# Designing a minibinder against Ribonuclease 3

The target is the RNase III domain of Ribonuclease 3 from Protochlamydia amoebophila.

Target sequence: APAIEAKLGYTFKDPQLLVLAFVHRSFINENREVNQHNERLEFLGDSVLGMLISDYLYCKLPKTPEGQLSYLRSRLVEASSCVHYIQSLDLSGYLLLGKGERMNDGRGRESILADLFEAIIGAIYLDGG

Starting binder: GPGETPSQREDREYQVEKAARKAREALATARSFKDPKDQLMMLEVALERWERAYDFADAERRAELQETIDKVRAAIEAGRRGEPSMPDIQ

Here is the predicted structure of the unmutated complex.
């Protein structure tokens, strides 16, 4: 947790939110005492990220028309961008995955990393960040 | 499909529904604009999101998605020709 918090630049009041953000649904199938995964945090984080990017674009590009701002936001929040953000923060190694998913490569990996980023954003939001 | 775990199927189905929902949001955004150029940009975003849903979908779902994708592509092509239109999608 401290290593992750240092990379994020944020210290959680409720560390369980941070842990939950890293729990993929595949982990639950192999760890019977864990009954929550990060998809609800991802759902919330999707909206929070959109709002944060909108705020950034509004302030940074004060003369840019709404249509262009909507397009830029779409590019900044897309899955490939979120994967890049996770890789830049070097956070992928902390994912809690089931054994099958740890061995899986290919198209499912991108979605897991993109969802992780959004789940982290959701967790920070709930925690008060 | 055969060889897919229940967890992998659930993940795949989640990603299909997520991408399709985001595609519909992009379409709604496109419909909200008056400027054909802005409409076209957001239709292109919607198409990319429906194509992502297609990539995760099984064969039955792909048939439905293909119809949607074809309509969006036609609207984009019309817009590029200077004949802006919105796809007939619910």
């Amino acid at each position: 947790a401290p290593a992750i918090e240092a990379k994020l630049g944020y210290t959680f009041k409720d560390p369980q939110l941070l842990v939950l953000a890293f729990v993929h649904r595949s982990f639950i199938n192999e760890n019977r005492e864990v009954n929550q995964h990060n998809e609800r945090l991802e759902f919330l984080g999707d909206s929070v990220l959109g709002m944060l990017i909108s705020d950034y674009l509004y302030c940074k590009l004060p003369k840019t028309p709404e249509g262009q701002l909507s397009y830029l936001r779409s590019r900044l929040v897309e899955a490939s961008s979120c994967v890049h953000y996770i890789q830049s923060l070097d956070l992928s190694g902390y994912l809690l995955l089931g054994k099958g998913e740890r061995m899986n490569d290919g198209r499912g990996r991108e979605s897991i990393l993109a969802d992780l980023f959004e789940a982290i954003i959701g967790a920070i939001y709930l925690d008060g960040g | 499909g055969p060889g897919e775990t229940p967890s992998q199927r659930e993940d795949r189905e989640y990603q299909v529904e997520k991408a399709a929902r985001k595609a519909r949001e992009a379409l709604a955004t496109a419909r909200s604009f008056k400027d054909p150029k802005d409409q076209l940009m957001m239709l292109e975003v919607a198409l990319e999101r429906w194509e992502r849903a297609y990539d995760f979908a099984d064969a039955e779902r792909r048939a439905e998605l293909q119809e949607t994708i074809d309509k969006v592509r036609a609207a984009i092509e019309a817009g590029r020709r200077g004949e802006p239109s919105m796809p007939d999608i619910q």

Every structure and binding effect described here is computed rather than measured.

## S7E and T29H

Problem: Is predicted binding worse or better with S7E and T29H, both in the binder's first helix?

Solution: Worse. Binder Ser7 hydrogen-bonds to target Asn29, whereas Glu7 only rests against it. Binder position 29 hardly reaches the target either way. The lost bond may be responsible, but the replacements are not tested separately.

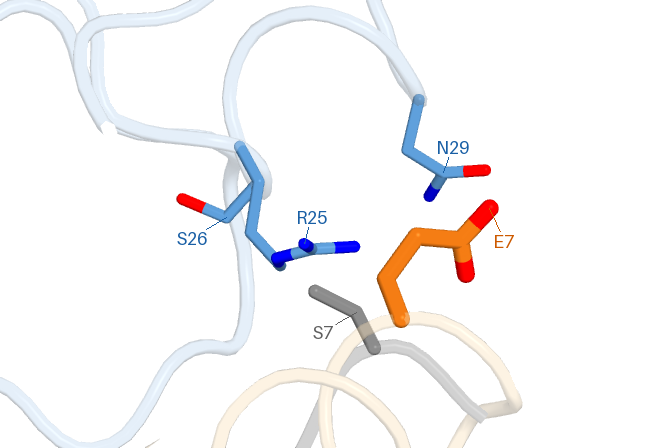
S7E, with the old side chain gray, the new one orange, and target Arg25, Ser26 and Asn29 blue. Only one of the repeated predictions is pictured each time, with dashes for its possible hydrogen bonds; a bond that most other predictions lack is treated as absent in the text.

## K22M and R52M

Problem: What do K22M and R52M do to complex formation?

Solution: It is predicted to be strongly disfavoured. Binder Lys22 forms salt bridges with target Asp46 and Glu118, and Arg52, in the binder's second helix, with target Glu110. The variant has no reliable placement, plausibly because uncharged methionines cannot pair with these acids.

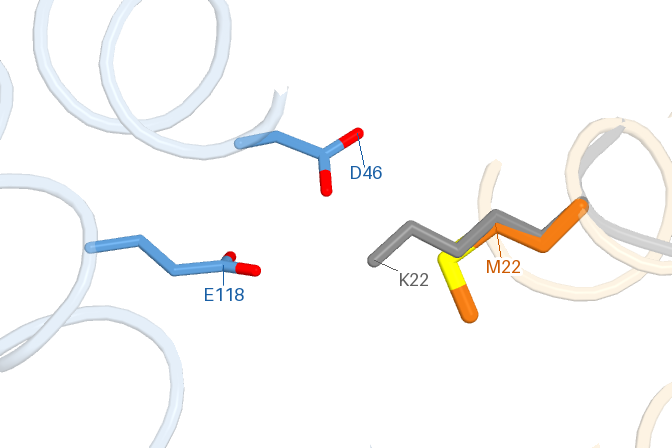
K22M, overlaid on the earlier design's pose, with target Asp46 and Glu118.

## Y14R

Problem: Does the first-helix variant Y14R outperform the incumbent, still the starting design?

Solution: Yes, it is predicted to bind better. Binder Tyr14 lies against target Glu39 and hydrogen-bonds to Glu42. Arginine keeps that packing and forms salt bridges with target Glu39, Glu42 and Asp115, so positive charge appears to suit this acidic patch. Y14R is carried forward.

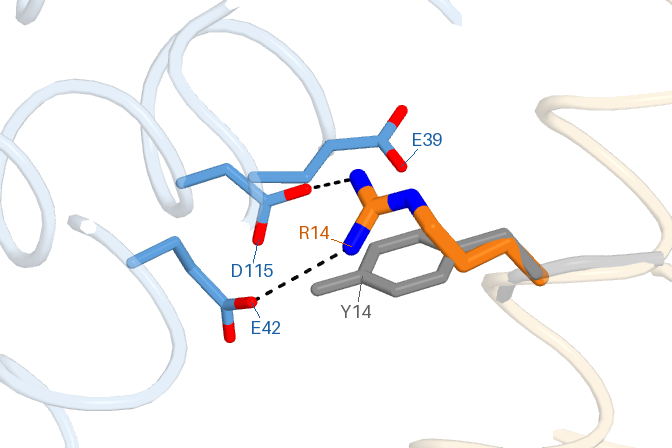
Y14R beside target Glu39, Glu42 and Asp115.

## Q8R and F56V

Problem: With Q8R in the first helix and F56V in the second, does the binder hold on as well as before?

Solution: No, its predicted hold is weaker. Binder position 8 trades a hydrogen bond to target Glu101 for a salt bridge, but brings positive charge near target Arg109. The smaller Val56 gives up the binder phenylalanine's packing against target Arg107 and Ser111. Either change could account for the loss.

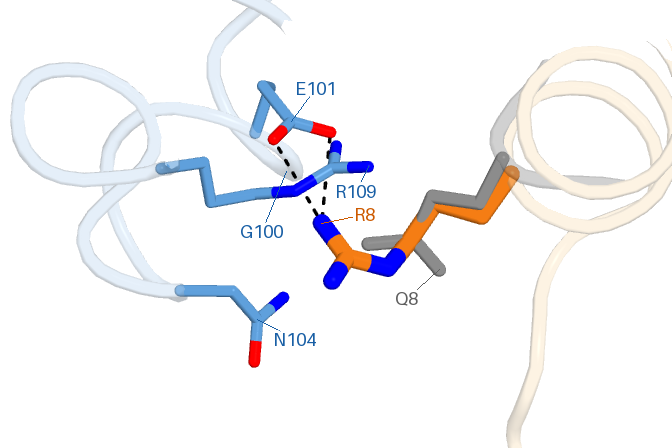
Q8R with target Gly100, Glu101, Asn104 and Arg109.

## F33H

Problem: Could F33H, in a binder loop, give a tighter hold?

Solution: No, the modelled hold is looser. Binder Phe33 sits against target Glu66, Gly67 and Ser70, which histidine merely grazes. This surface seems to prefer the larger, less polar ring.

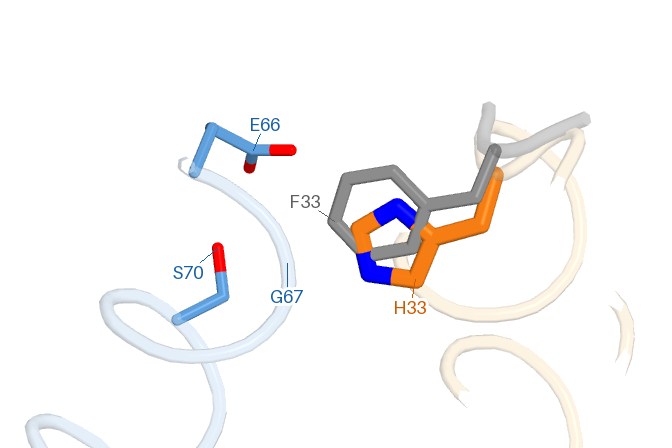
F33H with target Glu66, Gly67 and Ser70.

## V45I

Problem: Is V45I, in the second helix, favourable or unfavourable for binding?

Solution: Favourable, by prediction. Binder Val45 contacts target Tyr71 and Ser74, and isoleucine's extra carbon extends the packing to Arg75, probably filling the space better. Binder Arg49 also gains a hydrogen bond to the backbone of target Ser74 and a salt bridge with Glu78, though it nears the like-charged Arg75. V45I joins Y14R in the incumbent.

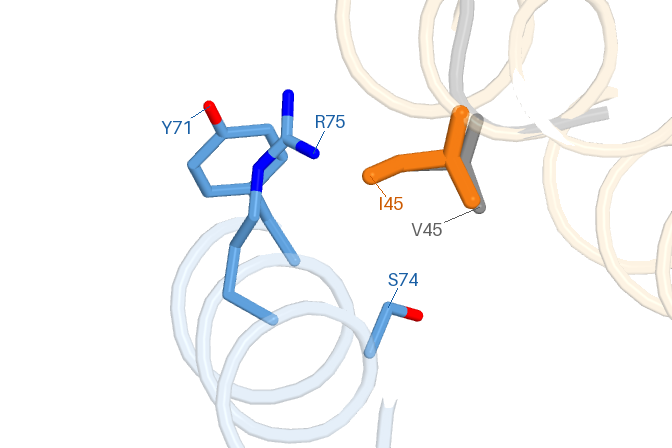
V45I beside target Tyr71, Ser74 and Arg75.

## R14Y

Problem: Is binding worse or better when R14Y restores the original tyrosine?

Solution: Predicted binding is worse. Salt bridges with target Glu39, Glu42 and Asp115 give way to a hydrogen bond with Glu42, again suggesting that charge matters here. Binder Arg49 also loses its new contacts.

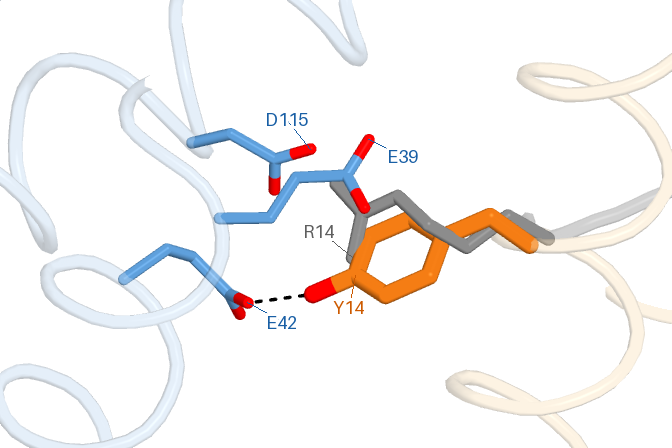
R14Y with target Glu39, Glu42 and Asp115.

## R52W and F56Y

Problem: How do the second-helix replacements R52W and F56Y affect complex formation?

Solution: They are predicted to leave it about the same. In the incumbent, binder Arg52 only brushes the target. Tryptophan lies against target Arg107, Glu110 and Ser111 and hydrogen-bonds to Glu110, while binder Tyr56 keeps contact with target Arg107 and adds Gly108. The contacts do not explain why this brings no gain, and the incumbent stays.

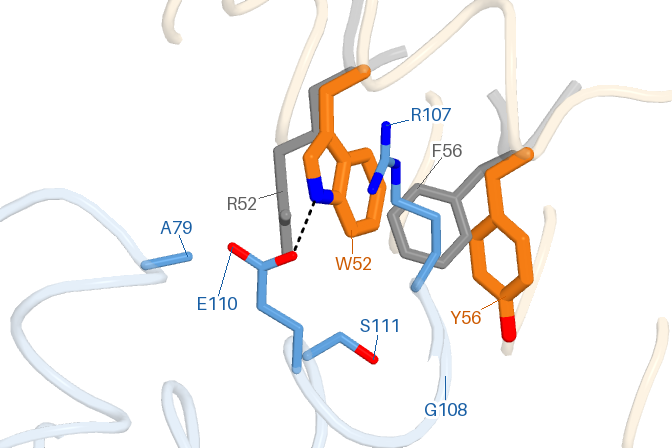
R52W and F56Y with target Ala79, Arg107, Gly108, Glu110 and Ser111.

## I45Y

Problem: Does the I45Y variant outperform the incumbent at binding?

Solution: No, it is predicted to fall far short. Binder Ile45 nestles against target Tyr71, Ser74 and Arg75, but with tyrosine no dependable complex emerges. A site that accepts valine and prefers isoleucine may lack room for an aromatic ring.

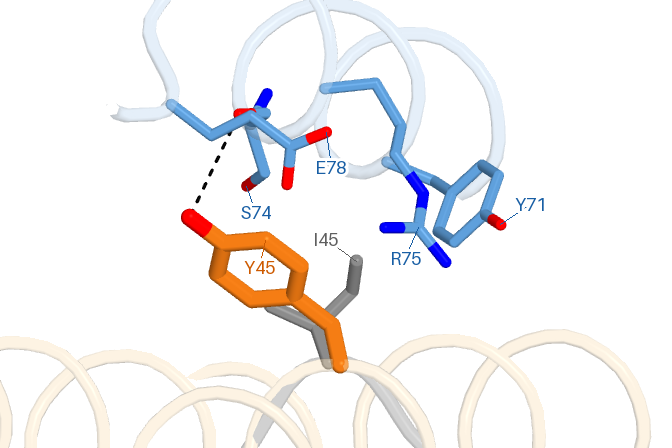
I45Y with target Tyr71, Ser74, Arg75 and Glu78.

## M42L and F56I

Problem: With M42L and F56I in its second helix, does the binder still hold on as well?

Solution: No, its computed hold is much weaker. Binder Met42 presses against target Ser70 and Tyr71, and binder Phe56 against target Arg107. Both replacements make only glancing contact. They remain hydrophobic, so shape and reach probably matter, though their separate costs are unknown.

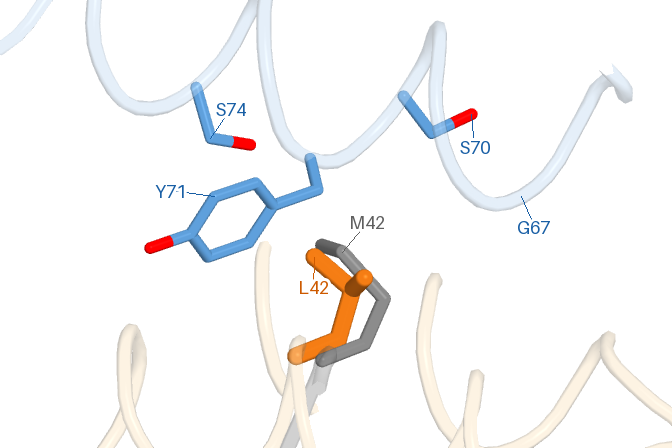
M42L beside target Gly67, Ser70, Tyr71 and Ser74.

## M42G

Problem: Could M42G tighten the binder's hold?

Solution: No, a far looser hold is predicted. Without a side chain, binder position 42 loses its packing against target Ser70 and Tyr71. This suggests that methionine's reach is important, although glycine may also destabilise the helix.

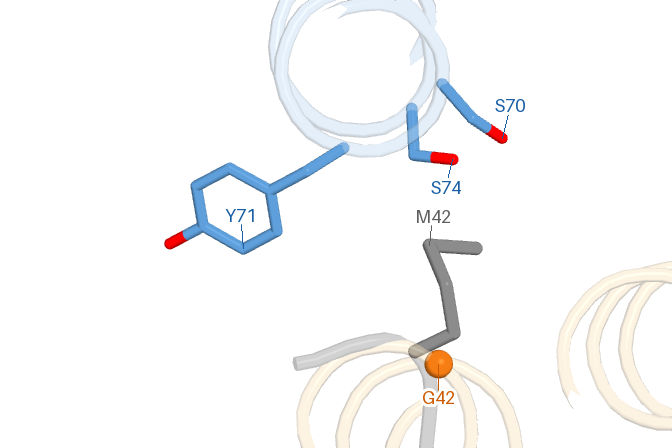
M42G with target Ser70, Tyr71 and Ser74.

## Q15R

Problem: Is Q15R, in the first helix, favourable or unfavourable?

Solution: Unfavourable for predicted binding. Binder Gln15 touches target Ser111 and hydrogen-bonds to Asp115. Arginine keeps the former contact but loses the bond and gains no salt bridge. A nearby acid apparently helps only when the geometry fits.

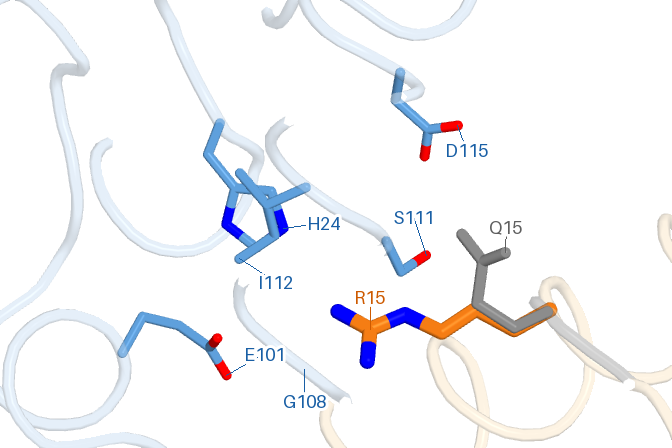
Q15R with target residues including Ser111 and Asp115.

## R14E

Problem: Is binding worse or better with R14E?

Solution: Far worse, in the prediction. Binder Arg14 pairs with target Glu39, Glu42 and Asp115. Glutamate would face these acids with their own charge, and repulsion is the likely reason the variant finds no convincing bound position.

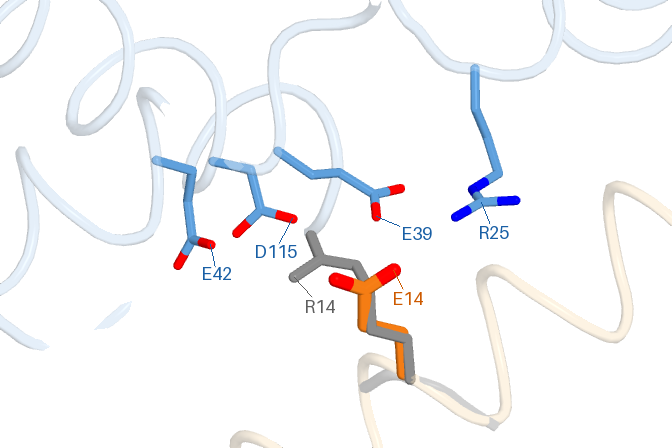
R14E, overlaid on the earlier design's pose, with target Arg25, Glu39, Glu42 and Asp115.

## K18R

Problem: What does K18R, in the first helix, do to complex formation?

Solution: It is predicted to be strongly disfavoured. At binder position 18, lysine and arginine both form salt bridges with target Glu42, Asp115 and Glu118, so the contacts leave the drop unexplained. Perhaps arginine's broader tip fits less comfortably.

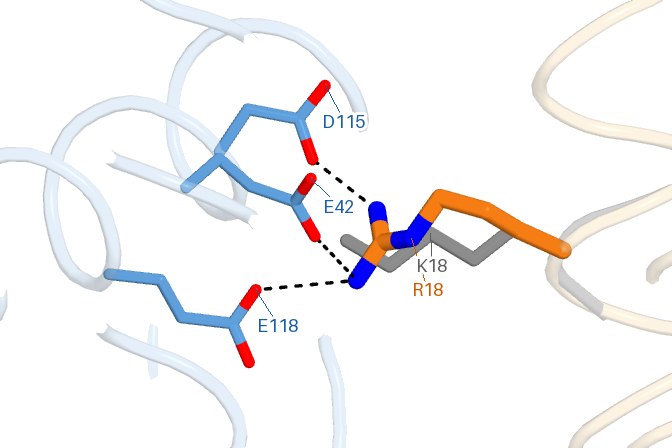
K18R beside target Glu42, Asp115 and Glu118.

## M41Q and D55G

Problem: Does a variant with M41Q and D55G, both in the second helix, outperform the incumbent?

Solution: Yes, it is predicted to bind better. Binder Met41 contacts target Gln68 and Tyr71, whereas glutamine keeps only Tyr71. Binder position 55 loses a backbone hydrogen bond with target Arg107. Binder Arg49 loses its bonds to target Ser74 and Glu78, along with its closeness to the like-charged Arg75. These contacts do not readily explain the gain, and neither replacement can take sole credit. Both are carried forward.

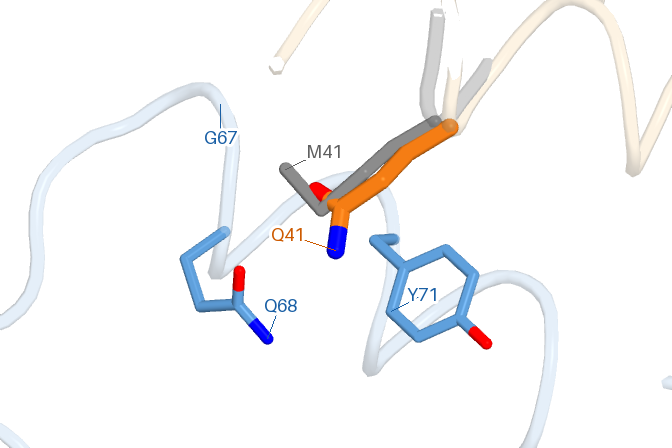
M41Q with target Gly67, Gln68 and Tyr71.

## R14Q

Problem: Does the R14Q variant hold onto the target as well as before?

Solution: No, it is expected to hold less well. Binder Arg14's salt bridges with target Glu39, Glu42 and Asp115 disappear, and glutamine only skims target Arg25 and Glu39. Polarity without positive charge seems insufficient, and the incumbent stays.

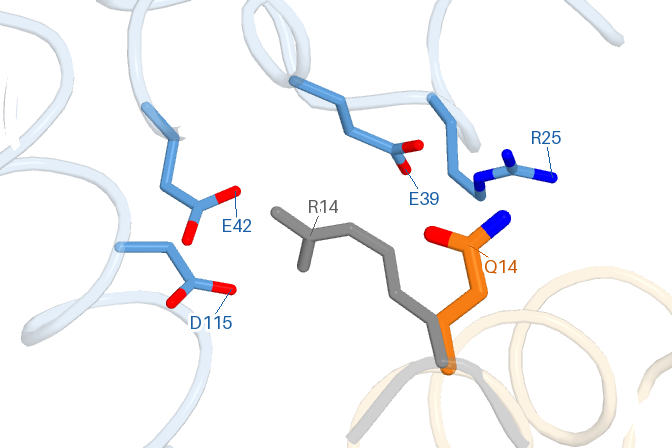
R14Q with target Arg25, Glu39, Glu42 and Asp115.

## What this target wants from a binder

The best design carries Y14R, M41Q, V45I and D55G. It is predicted to bind far better than the start, with a confidently modelled interface.

Final binder: GPGETPSQREDRERQVEKAARKAREALATARSFKDPKDQLQMLEIALERWERAYGFADAERRAELQETIDKVRAAIEAGRRGEPSMPDIQ

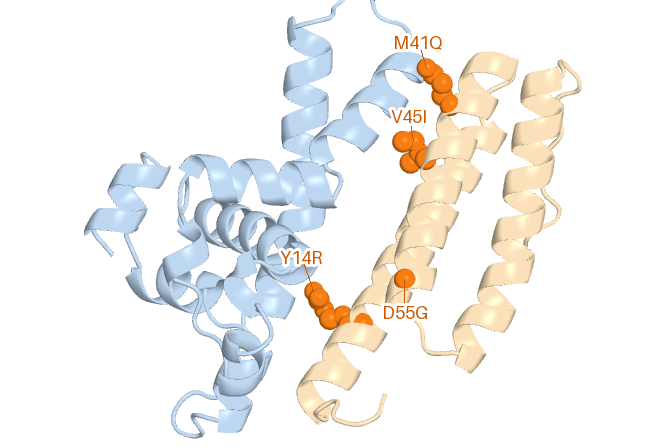
The final complex, with the target pale blue, the binder pale orange and side chains that differ from the start as orange spheres.

On the binder's first helix, the predictions favour positive charges facing the target's acids: Arg14 against target Glu39, Glu42 and Asp115, and lysine specifically at position 18 against target Glu42, Asp115 and Glu118. Binder Arg21 and Lys22 pair with target Asp46, while binder Gln15 supplies a hydrogen bond to target Asp115.

Along the target's stretch from Glu66 to Arg75, they favour well-fitted hydrophobic side chains: binder Phe33, the long Met42 and the compact Ile45. Binder Gln41 and Gly55 are supported only as a pair. Binder Arg52 and Phe56 meet target Glu110 and Ser111, and tolerate a joint change to tryptophan and tyrosine.

In the binder, the predictions argue against neutral or acidic residues at position 14, arginine at 15 or 18, histidine at 33, a shortened side chain at 42 and a bulky ring at 45. Neither conserving charge nor adding contacts guarantees better predicted binding.